The target was a DUF1353 domain-containing protein from Halomonadaceae: MEYGEFVGEVVTTWLVERESRDRLMRLEADFIYRDPQGREWLAPKGRTVNGASIPSFLWGPVFGSPYLGNFRRASVVHDIAEEDRERSSRDVHRMFFYAMRCDDTEPWLAGVIYAAVRVFGEKWGTPQSVAMPPTQDNIAAFLEMVHSSEFTGKDALDDLDSLLEDFMGRRMER

The starting binder was a nanobody (VHH) of 113 residues: DVQLQASGGGSVQAGGSLRLSCVASQNVSTFFFMGWYRQVPGSQRERVALIHGDLTLYAGSVEGRFTISRDNAKNSIYLQMNNLKPEDSAVYYCRAFLGRTYWGQGTQVTVSS

The predicted pose of the binder on its target:
């Protein structure tokens, strides 16, 4: 499969009595994503997810548009993988891109979400990565970069990674 | 195809106000973001203001004086420009992004001292 496959279904118990905008949900069954390299990414029964791995400045337009919303399964496995940190942050975020594409998230949107978690997300397991603080100036520069013809013209993950590494290197040196 | 039509430019004296409008041919809530850019002859186009969901961002030179807003019912975004200065004189363009970039026609703003 070009973008892998999901195994099982996302079955959750909504924790309604604790509804304080935490959006906590407990998985009632195992849920698995198999990536294009054959790796399994398990979201086991009994774990809780809250959808917090996507940077907050994307939540409004990303979740409220008719062109968005089919990456929720990818978010489940990404949240668990980010909490567990059994694989590097680079591998976790690259898996997230493939999982979103597996569920037919539009390529440009999957690219923007991937770029946001690479740039602003916590880093582990890679020596050259430092999280970019989500200041107004850094968010503006990021949004300008994802609008550029350099970004929108790329459709391979390795090409996106090269552009994102250049972007982060230039901003962190300033 | 997406069409953007900008209007509202004109001449004003320093300290004055103008309101720019950009009407889109489709619902403006469907774009990932929209914004206002400006260009003076001989320079590159620069970002003035950007709206992305509920997030608004401004160039430092206009913060506190300019306000970007969106009206979904009218398929429009606006730029309210207050306390205008001669250095705000430029051609102003609206921009929309949804997987690719769309530009409106420019509207001239001229601020005289």
């Amino acid at each position: 499969m070009e973008y892998g496959e999901f195994v099982g279904e996302v079955v959750t118990t909504w924790l309604v009595e604790r509804e304080s905008r935490d959006r906590l949900m407990r998985l009632e069954a195992d849920f698995i994503y198999r990536d294009p390299q054959g790796r399994e990414w398990l979201a086991p029964k009994g774990r809780t997810v809250n959808g917090a791995s996507i940077p907050s400045f994307l939540w409004g337009p990303v979740f409220g548009s008719p062109y968005l919303g089919n990456f929720r399964r990818a978010s489940v496995v990404h949240d668990i993988a980010e909490e567990d940190r059994e694989r590097s942050s680079r591998d976790v975020h690259r898996m997230f891109f493939y999982a979103m594409r597996c569920d037919d998230t539009e390529p440009w949107l999957a690219g923007v979400i991937y770029a946001a978690v690479r740039v602003f997300g916590e880093k582990w397991g890679t020596p050259q990565s430092v999280a970019m603080p989500p200041t107004q100036d850094n968010i503006a520069a990021f949004l300008e970069m994802v609008h550029s013809s350099e970004f929108t013209g790329k459709d391979a993950l390795d090409d996106l990674d090269s552009l994102l590494e250049d972007f982060m290197g230039r901003r962190m040196e300033r | 195809d997406v069409q953007l039509q900008a209007s509202g430019g004109g001449s004003v004296q320093a300290g004055g106000s103008l309101r720019l409008s950009c009407v889109a041919s489709q619902n403006v809530s469907t774009f990932f973001f929209m914004g206002w850019y400006r260009q003076v002859p001989g320079s590159q186009r620069e970002r003035v203001a950007l709206i992305h969901g509920d997030l608004t961002l401004y160039a430092g030179s206009v913060e506190g004086r300019f306000t970007i807003s969106r009206d979904n019912a009218k398929n429009s975004i606006y730029l309210q420009m207050n306390n205008l200065k001669p250095e705000d004189s430029a051609v102003y363009y609206c921009r929309a992004f949804l997987g690719r970039t769309y530009w409106g026609q420019g509207t001239q703003v001229t601020v005289s001292s």

The site on the target combined helical residues (Phe57, Leu58, Pro61, Trp108, Val112 and much of the stretch from Gln136 to Thr152) with loop residues such as Ser65, Pro66 and Tyr67. Numbering runs sequentially along each chain and follows no antibody scheme. All structures and binding effects described here were computed, and only experiments could confirm them.

## Variant 1

Together, T30Y, F33L and Y58F gave higher predicted affinity than the starting design, which had no reliable placement on the target. In CDR1, Tyr30 lay against the target's Pro66 and Tyr67, while Leu33 met its Leu143 and His147. Phe58 in CDR2 only grazed target Gln136. Aromatic rings suit proline, and leucine suits other nonpolar side chains, but no single substitution could be credited. All three were carried forward.

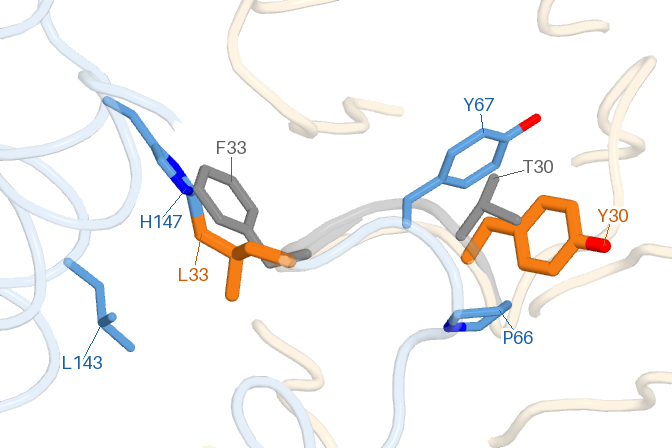
F33L and T30Y beside target Pro66, Tyr67, Leu143 and His147, with old side chains gray, new ones orange and target residues blue. Only one of the repeated predictions is pictured each time, with dashes for its possible hydrogen bonds; a bond that most other predictions lack is treated as absent in the text.

## Variant 2

Combining F32I, L50I and L57N made predicted affinity far lower than in the best design so far. Binder Phe32 had occupied a hydrophobic patch formed by target Leu58, Pro61, Trp108 and Val112. In CDR2, Leu50 had touched target Leu143, and Leu57 had covered target Gln136, Ile139 and Ala140. The variant could not be placed reliably, perhaps because it disturbed several nonpolar contacts at once.

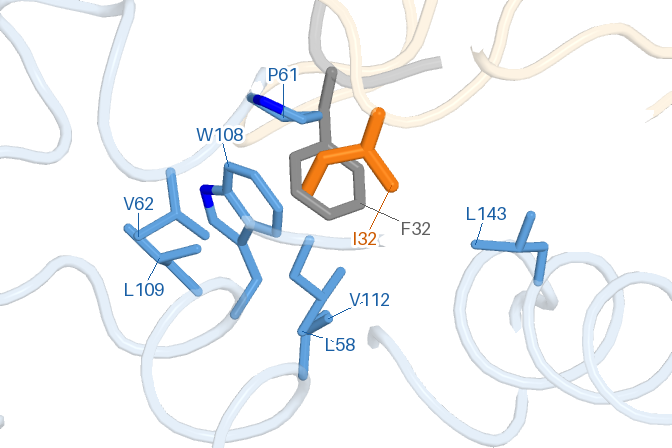
F32I among target Leu58, Pro61, Trp108 and Val112.

## Variant 3

With L33R, F58Q and L98K, computed binding went down sharply, and no dependable complex emerged. Binder Leu33 had rested on target Leu143 and His147, and Leu98 in CDR3 on target Tyr67 and Trp108. Burying charged groups against such surfaces is costly and may explain the loss, although the three effects were not separated.

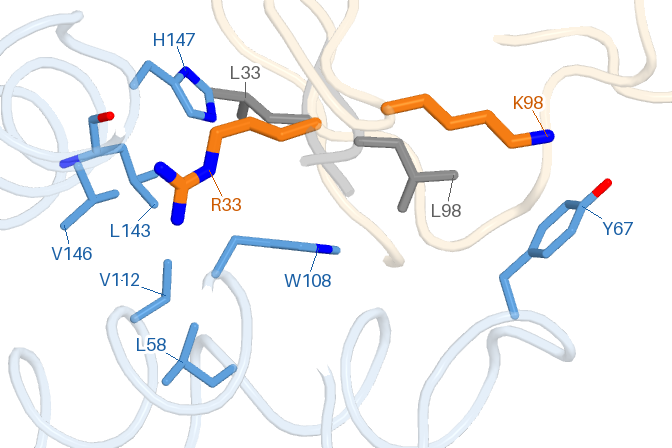
L33R and L98K laid onto the earlier design's pose, near target Tyr67, Trp108, Leu143 and His147.

## Variant 4

L33Y alone produced a poorer predicted binder. The tyrosine hydrogen-bonded to target His147 and lay against it, but gave up the leucine's contact with target Leu143. Meanwhile, target Glu144 lost its packing with binder Tyr37 and gained a salt bridge to binder Arg47. The new polar interactions apparently did not repay the lost packing.

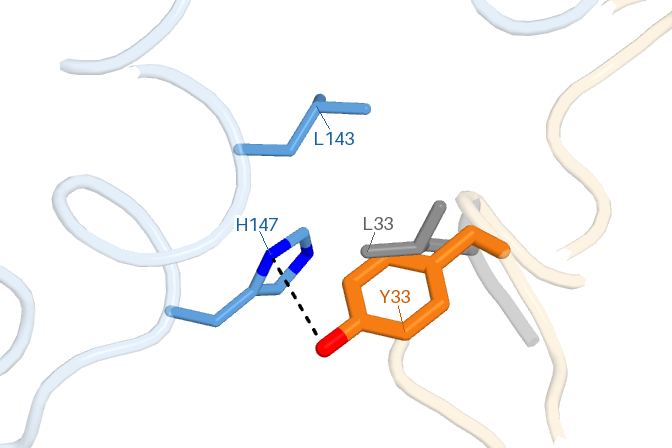
L33Y beside target Leu143 and His147.

## Variant 5

F58L left predicted affinity about the same. The phenylalanine had only brushed target Gln136, and the leucine made no lasting contact, suggesting that this side chain contributed little. A salt bridge appeared between binder Arg47 and target Glu144 without evident benefit, and the binder kept Phe58.

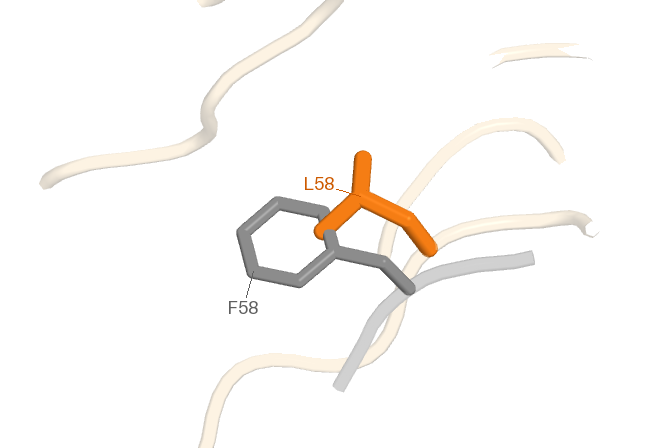
F58L, with no target residue close enough to be drawn.

## Variant 6

The variant carrying F32I, L33N and F58Y was far inferior by the score. It had no convincing binding position, whereas binder Phe32 and Leu33 had previously covered a surface including target Leu58, Trp108 and Leu143. A smaller side chain and a polar amide probably suited that surface poorly, though neither was tested alone.

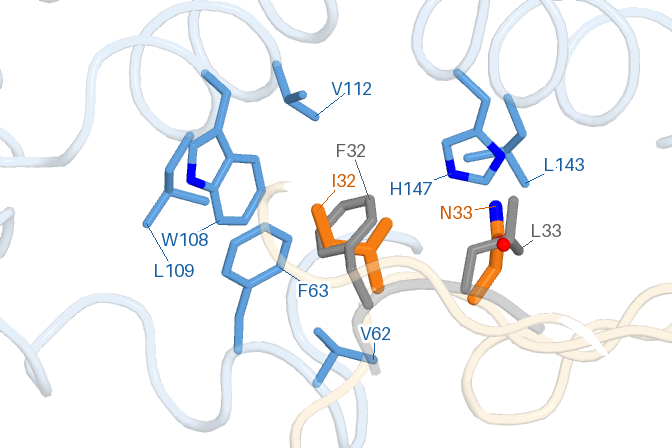
F32I and L33N near target Trp108, Val112, Leu143 and His147.

## Variant 7

After Y30N, L55M and L98A, predicted affinity decreased. Binder Met55 settled against target Phe57, which the leucine had only skimmed. However, binder Asn30 exchanged packing on target Pro66 and Tyr67 for a faint touch on Val62, and binder Ala98 no longer reached target Tyr67 or Trp108.

Elsewhere, hydrogen bonds from binder His52 and Arg95 to the target backbone disappeared, while binder Arg47 gained a salt bridge to target Asp137. The losses seem to have outweighed the gains.

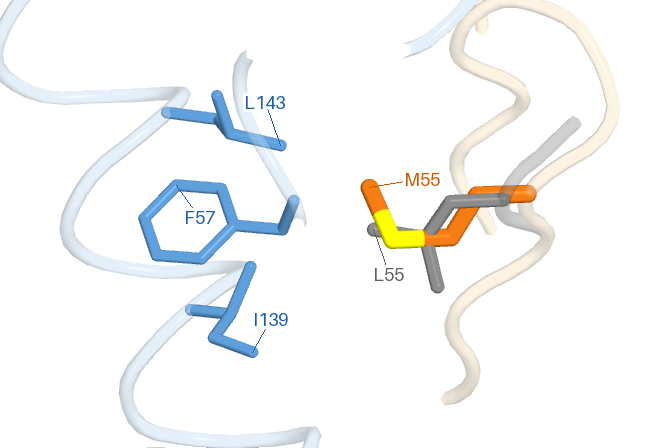
L55M near target Phe57, Ile139 and Leu143.

## Variant 8

The single substitution T101D in CDR3 gave a far poorer predicted binder, with no reliable placement. The threonine had made only marginal contact with target His147, so the contacts did not explain so large an effect. The added negative charge or an altered loop shape might have been responsible.

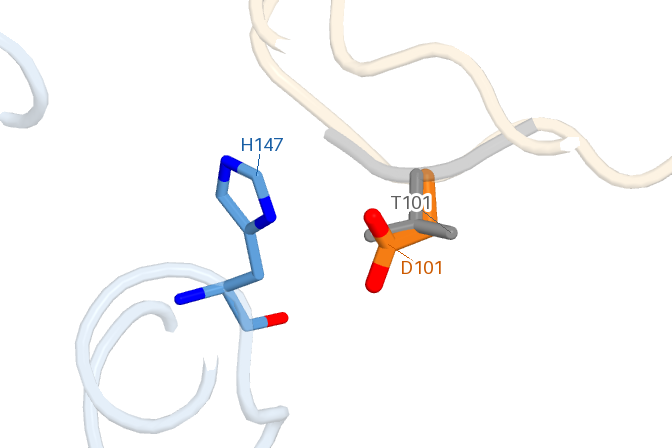
T101D laid onto the earlier design's pose, beside target His147.

## Variant 9

With L50E, computed binding was essentially unchanged. The leucine had leaned on target Leu143, whereas the glutamate found no steady partner. Binder Tyr37 and Leu57 also lost contact with target Glu144 and Ile139, respectively. These contacts appeared dispensable in this design, but the substitution offered no advantage and was not kept.

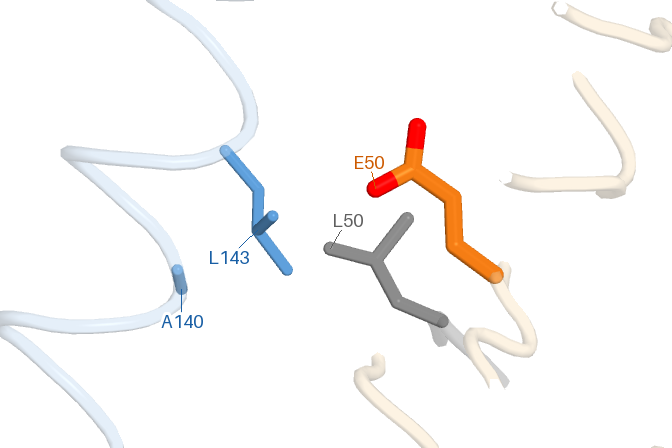
L50E near target Ala140 and Leu143.

## Variant 10

Y30H was about level with the best design so far. Histidine did not maintain the tyrosine's packing against target Pro66 and Tyr67, which suggested that this loop contact added little to predicted affinity. The binder retained Tyr30.

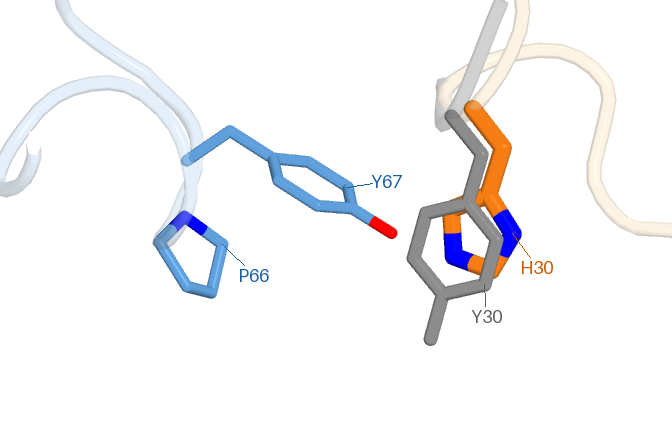
Y30H beside target Pro66 and Tyr67.

## Variant 11

When L33W, L55Q and F97R were combined, predicted affinity decreased greatly, and the binder's position became uncertain. Phe97 in CDR3 had contacted target Trp108, His147 and Thr152. Binder Leu33 had sat on target Leu143 and His147, while binder Leu55 had been peripheral. Crowding by tryptophan or burial of the arginine's charge were plausible causes, but could not be distinguished.

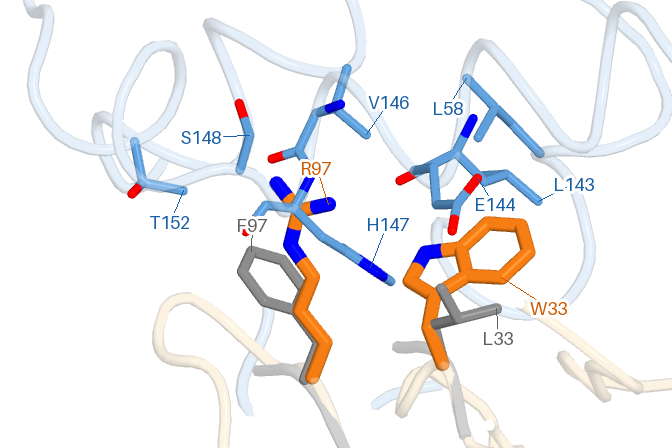
F97R and L33W laid onto the earlier design's pose, near target Leu143, Glu144, His147 and Thr152.

## Variant 12

The single substitution H52W in CDR2 gave a far better predicted binder. Histidine had touched target Phe57, Pro61 and Leu143 and hydrogen-bonded to the Phe57 backbone. Tryptophan instead spanned target Leu58, Pro61, Trp108, Leu143 and His147, and hydrogen-bonded to His147. Its larger ring system probably filled this mostly hydrophobic space more completely.

The binder also shifted on the target. Its Phe31 gained packing against target Ser65 and Tyr67 and a backbone hydrogen bond to His147. Its Phe32 left target Trp108 and Val112, and its Tyr37 stopped packing against target Glu144. The gain may therefore have reflected the whole rearrangement. H52W was carried forward.

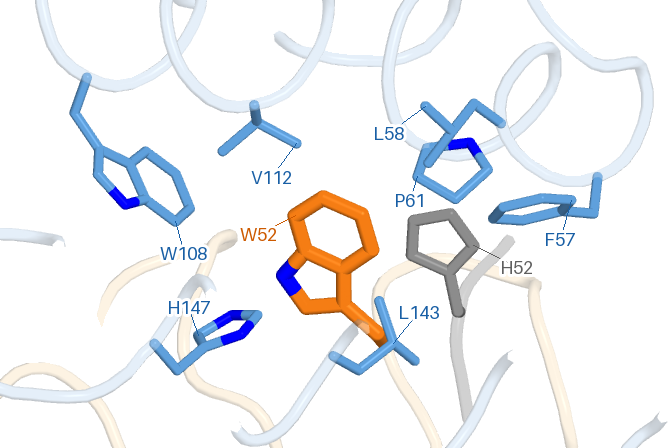
H52W among target Phe57, Leu58, Pro61, Trp108, Leu143 and His147.

## Variant 13

With F97L added, computed binding went up. Phenylalanine had contacted target Glu144, His147 and Ser148, of which leucine kept only His147, and binder Leu98 lost its own contact with that histidine. In return, binder Arg47 formed a salt bridge with target Glu144, and binder Gly99 made a backbone-to-backbone hydrogen bond with target Ser149. The smaller side chain may have let neighbouring groups settle closer. This variant became the best design so far.

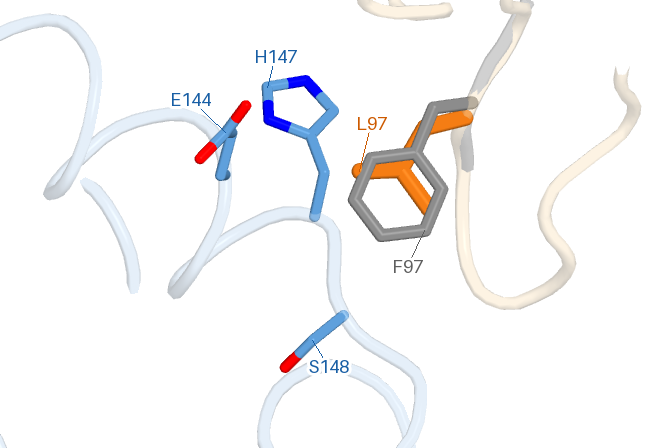
F97L beside target Glu144, His147 and Ser148.

## Variant 14

F31W made no appreciable difference to predicted affinity. Tryptophan retained contact with target Tyr67 and Trp108 and reached Glu106, but lost Ser65 and the backbone hydrogen bond to His147. Binder Tyr30, Leu98 and Gly99 also lost contacts. The larger ring seemed merely to trade interactions, and it was not adopted.

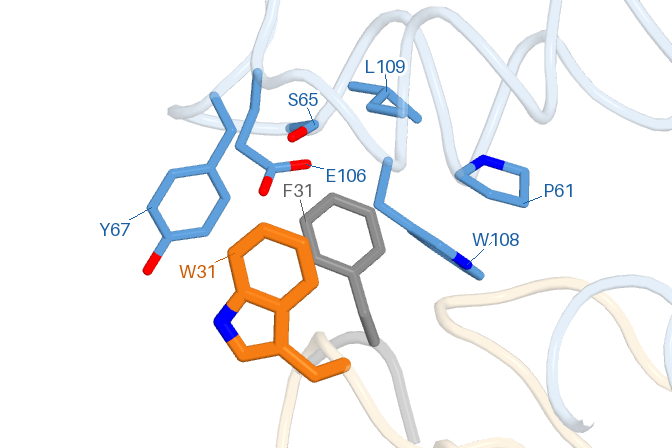
F31W near target Ser65, Tyr67, Glu106 and Trp108.

## Variant 15

F58Y yielded a comparable predicted binder. Both residues hydrogen-bonded to target Gln136 through their backbone, an interaction that an added side-chain hydroxyl would not be expected to alter. Phe58 stayed in the binder.

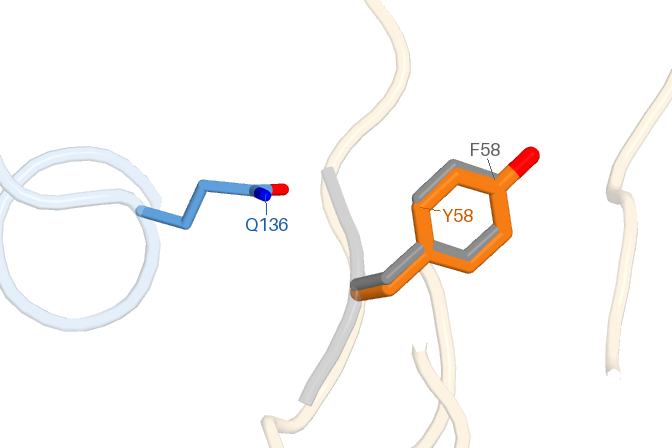
F58Y beside target Gln136.

## Variant 16

After Y30V, computed binding held roughly steady. By this stage, binder Tyr30 lay across target Pro61, Gly64, Ser65 and Pro66 and hydrogen-bonded to the Pro61 backbone. Valine only grazed target Tyr67, and binder Phe31 lost contact with target Ser65. The contacts did not explain this tolerance, though it echoed Y30H. The substitution was not kept.

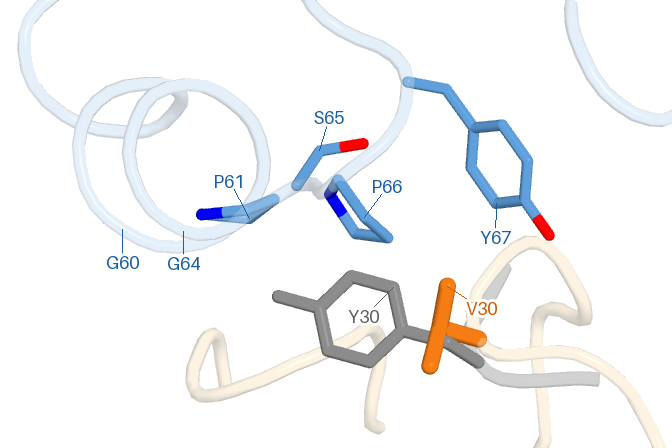
Y30V near target Pro61, Gly64, Ser65, Pro66 and Tyr67.

## The final design

Variant 13 was the best design overall, with far higher predicted affinity than the start. It carried T30Y, F33L, H52W, Y58F and F97L.

Its sequence was: DVQLQASGGGSVQAGGSLRLSCVASQNVSYFFLMGWYRQVPGSQRERVALIWGDLTLFAGSVEGRFTISRDNAKNSIYLQMNNLKPEDSAVYYCRALLGRTYWGQGTQVTVSS

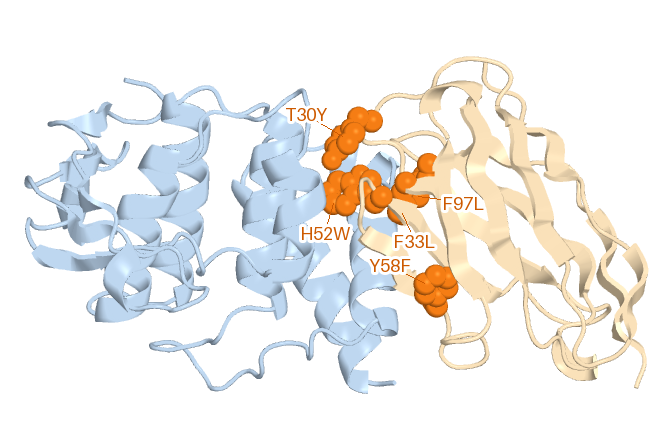
The final complex, with the target pale blue, the binder pale orange and side chains that differ from the start as orange spheres.

The predictions favored a binder that covered the target surface around Leu58, Pro61, Trp108, Leu143 and His147 with nonpolar side chains of suitable size. Single substitutions gave the clearest evidence: tryptophan was strongly preferred to histidine at binder position 52, while leucine was preferred to tyrosine at 33 and, with Trp52 present, to phenylalanine at 97.

Around this core, binder Phe31, Leu55, Leu57 and Leu98 supplied further modelled packing. Binder Tyr37, Arg47 and Arg95 engaged target Glu144, and the backbone of binder Gly99 paired with target His147 and Ser149, although their separate contributions were not established. Binder positions 30, 31, 50 and 58 tolerated the single substitutions tried.

The predictions disfavored aspartate at binder position 101, along with combinations that replaced Phe32 with isoleucine, shortened Leu98, or put polar or charged side chains at positions 33, 57, 97 or 98.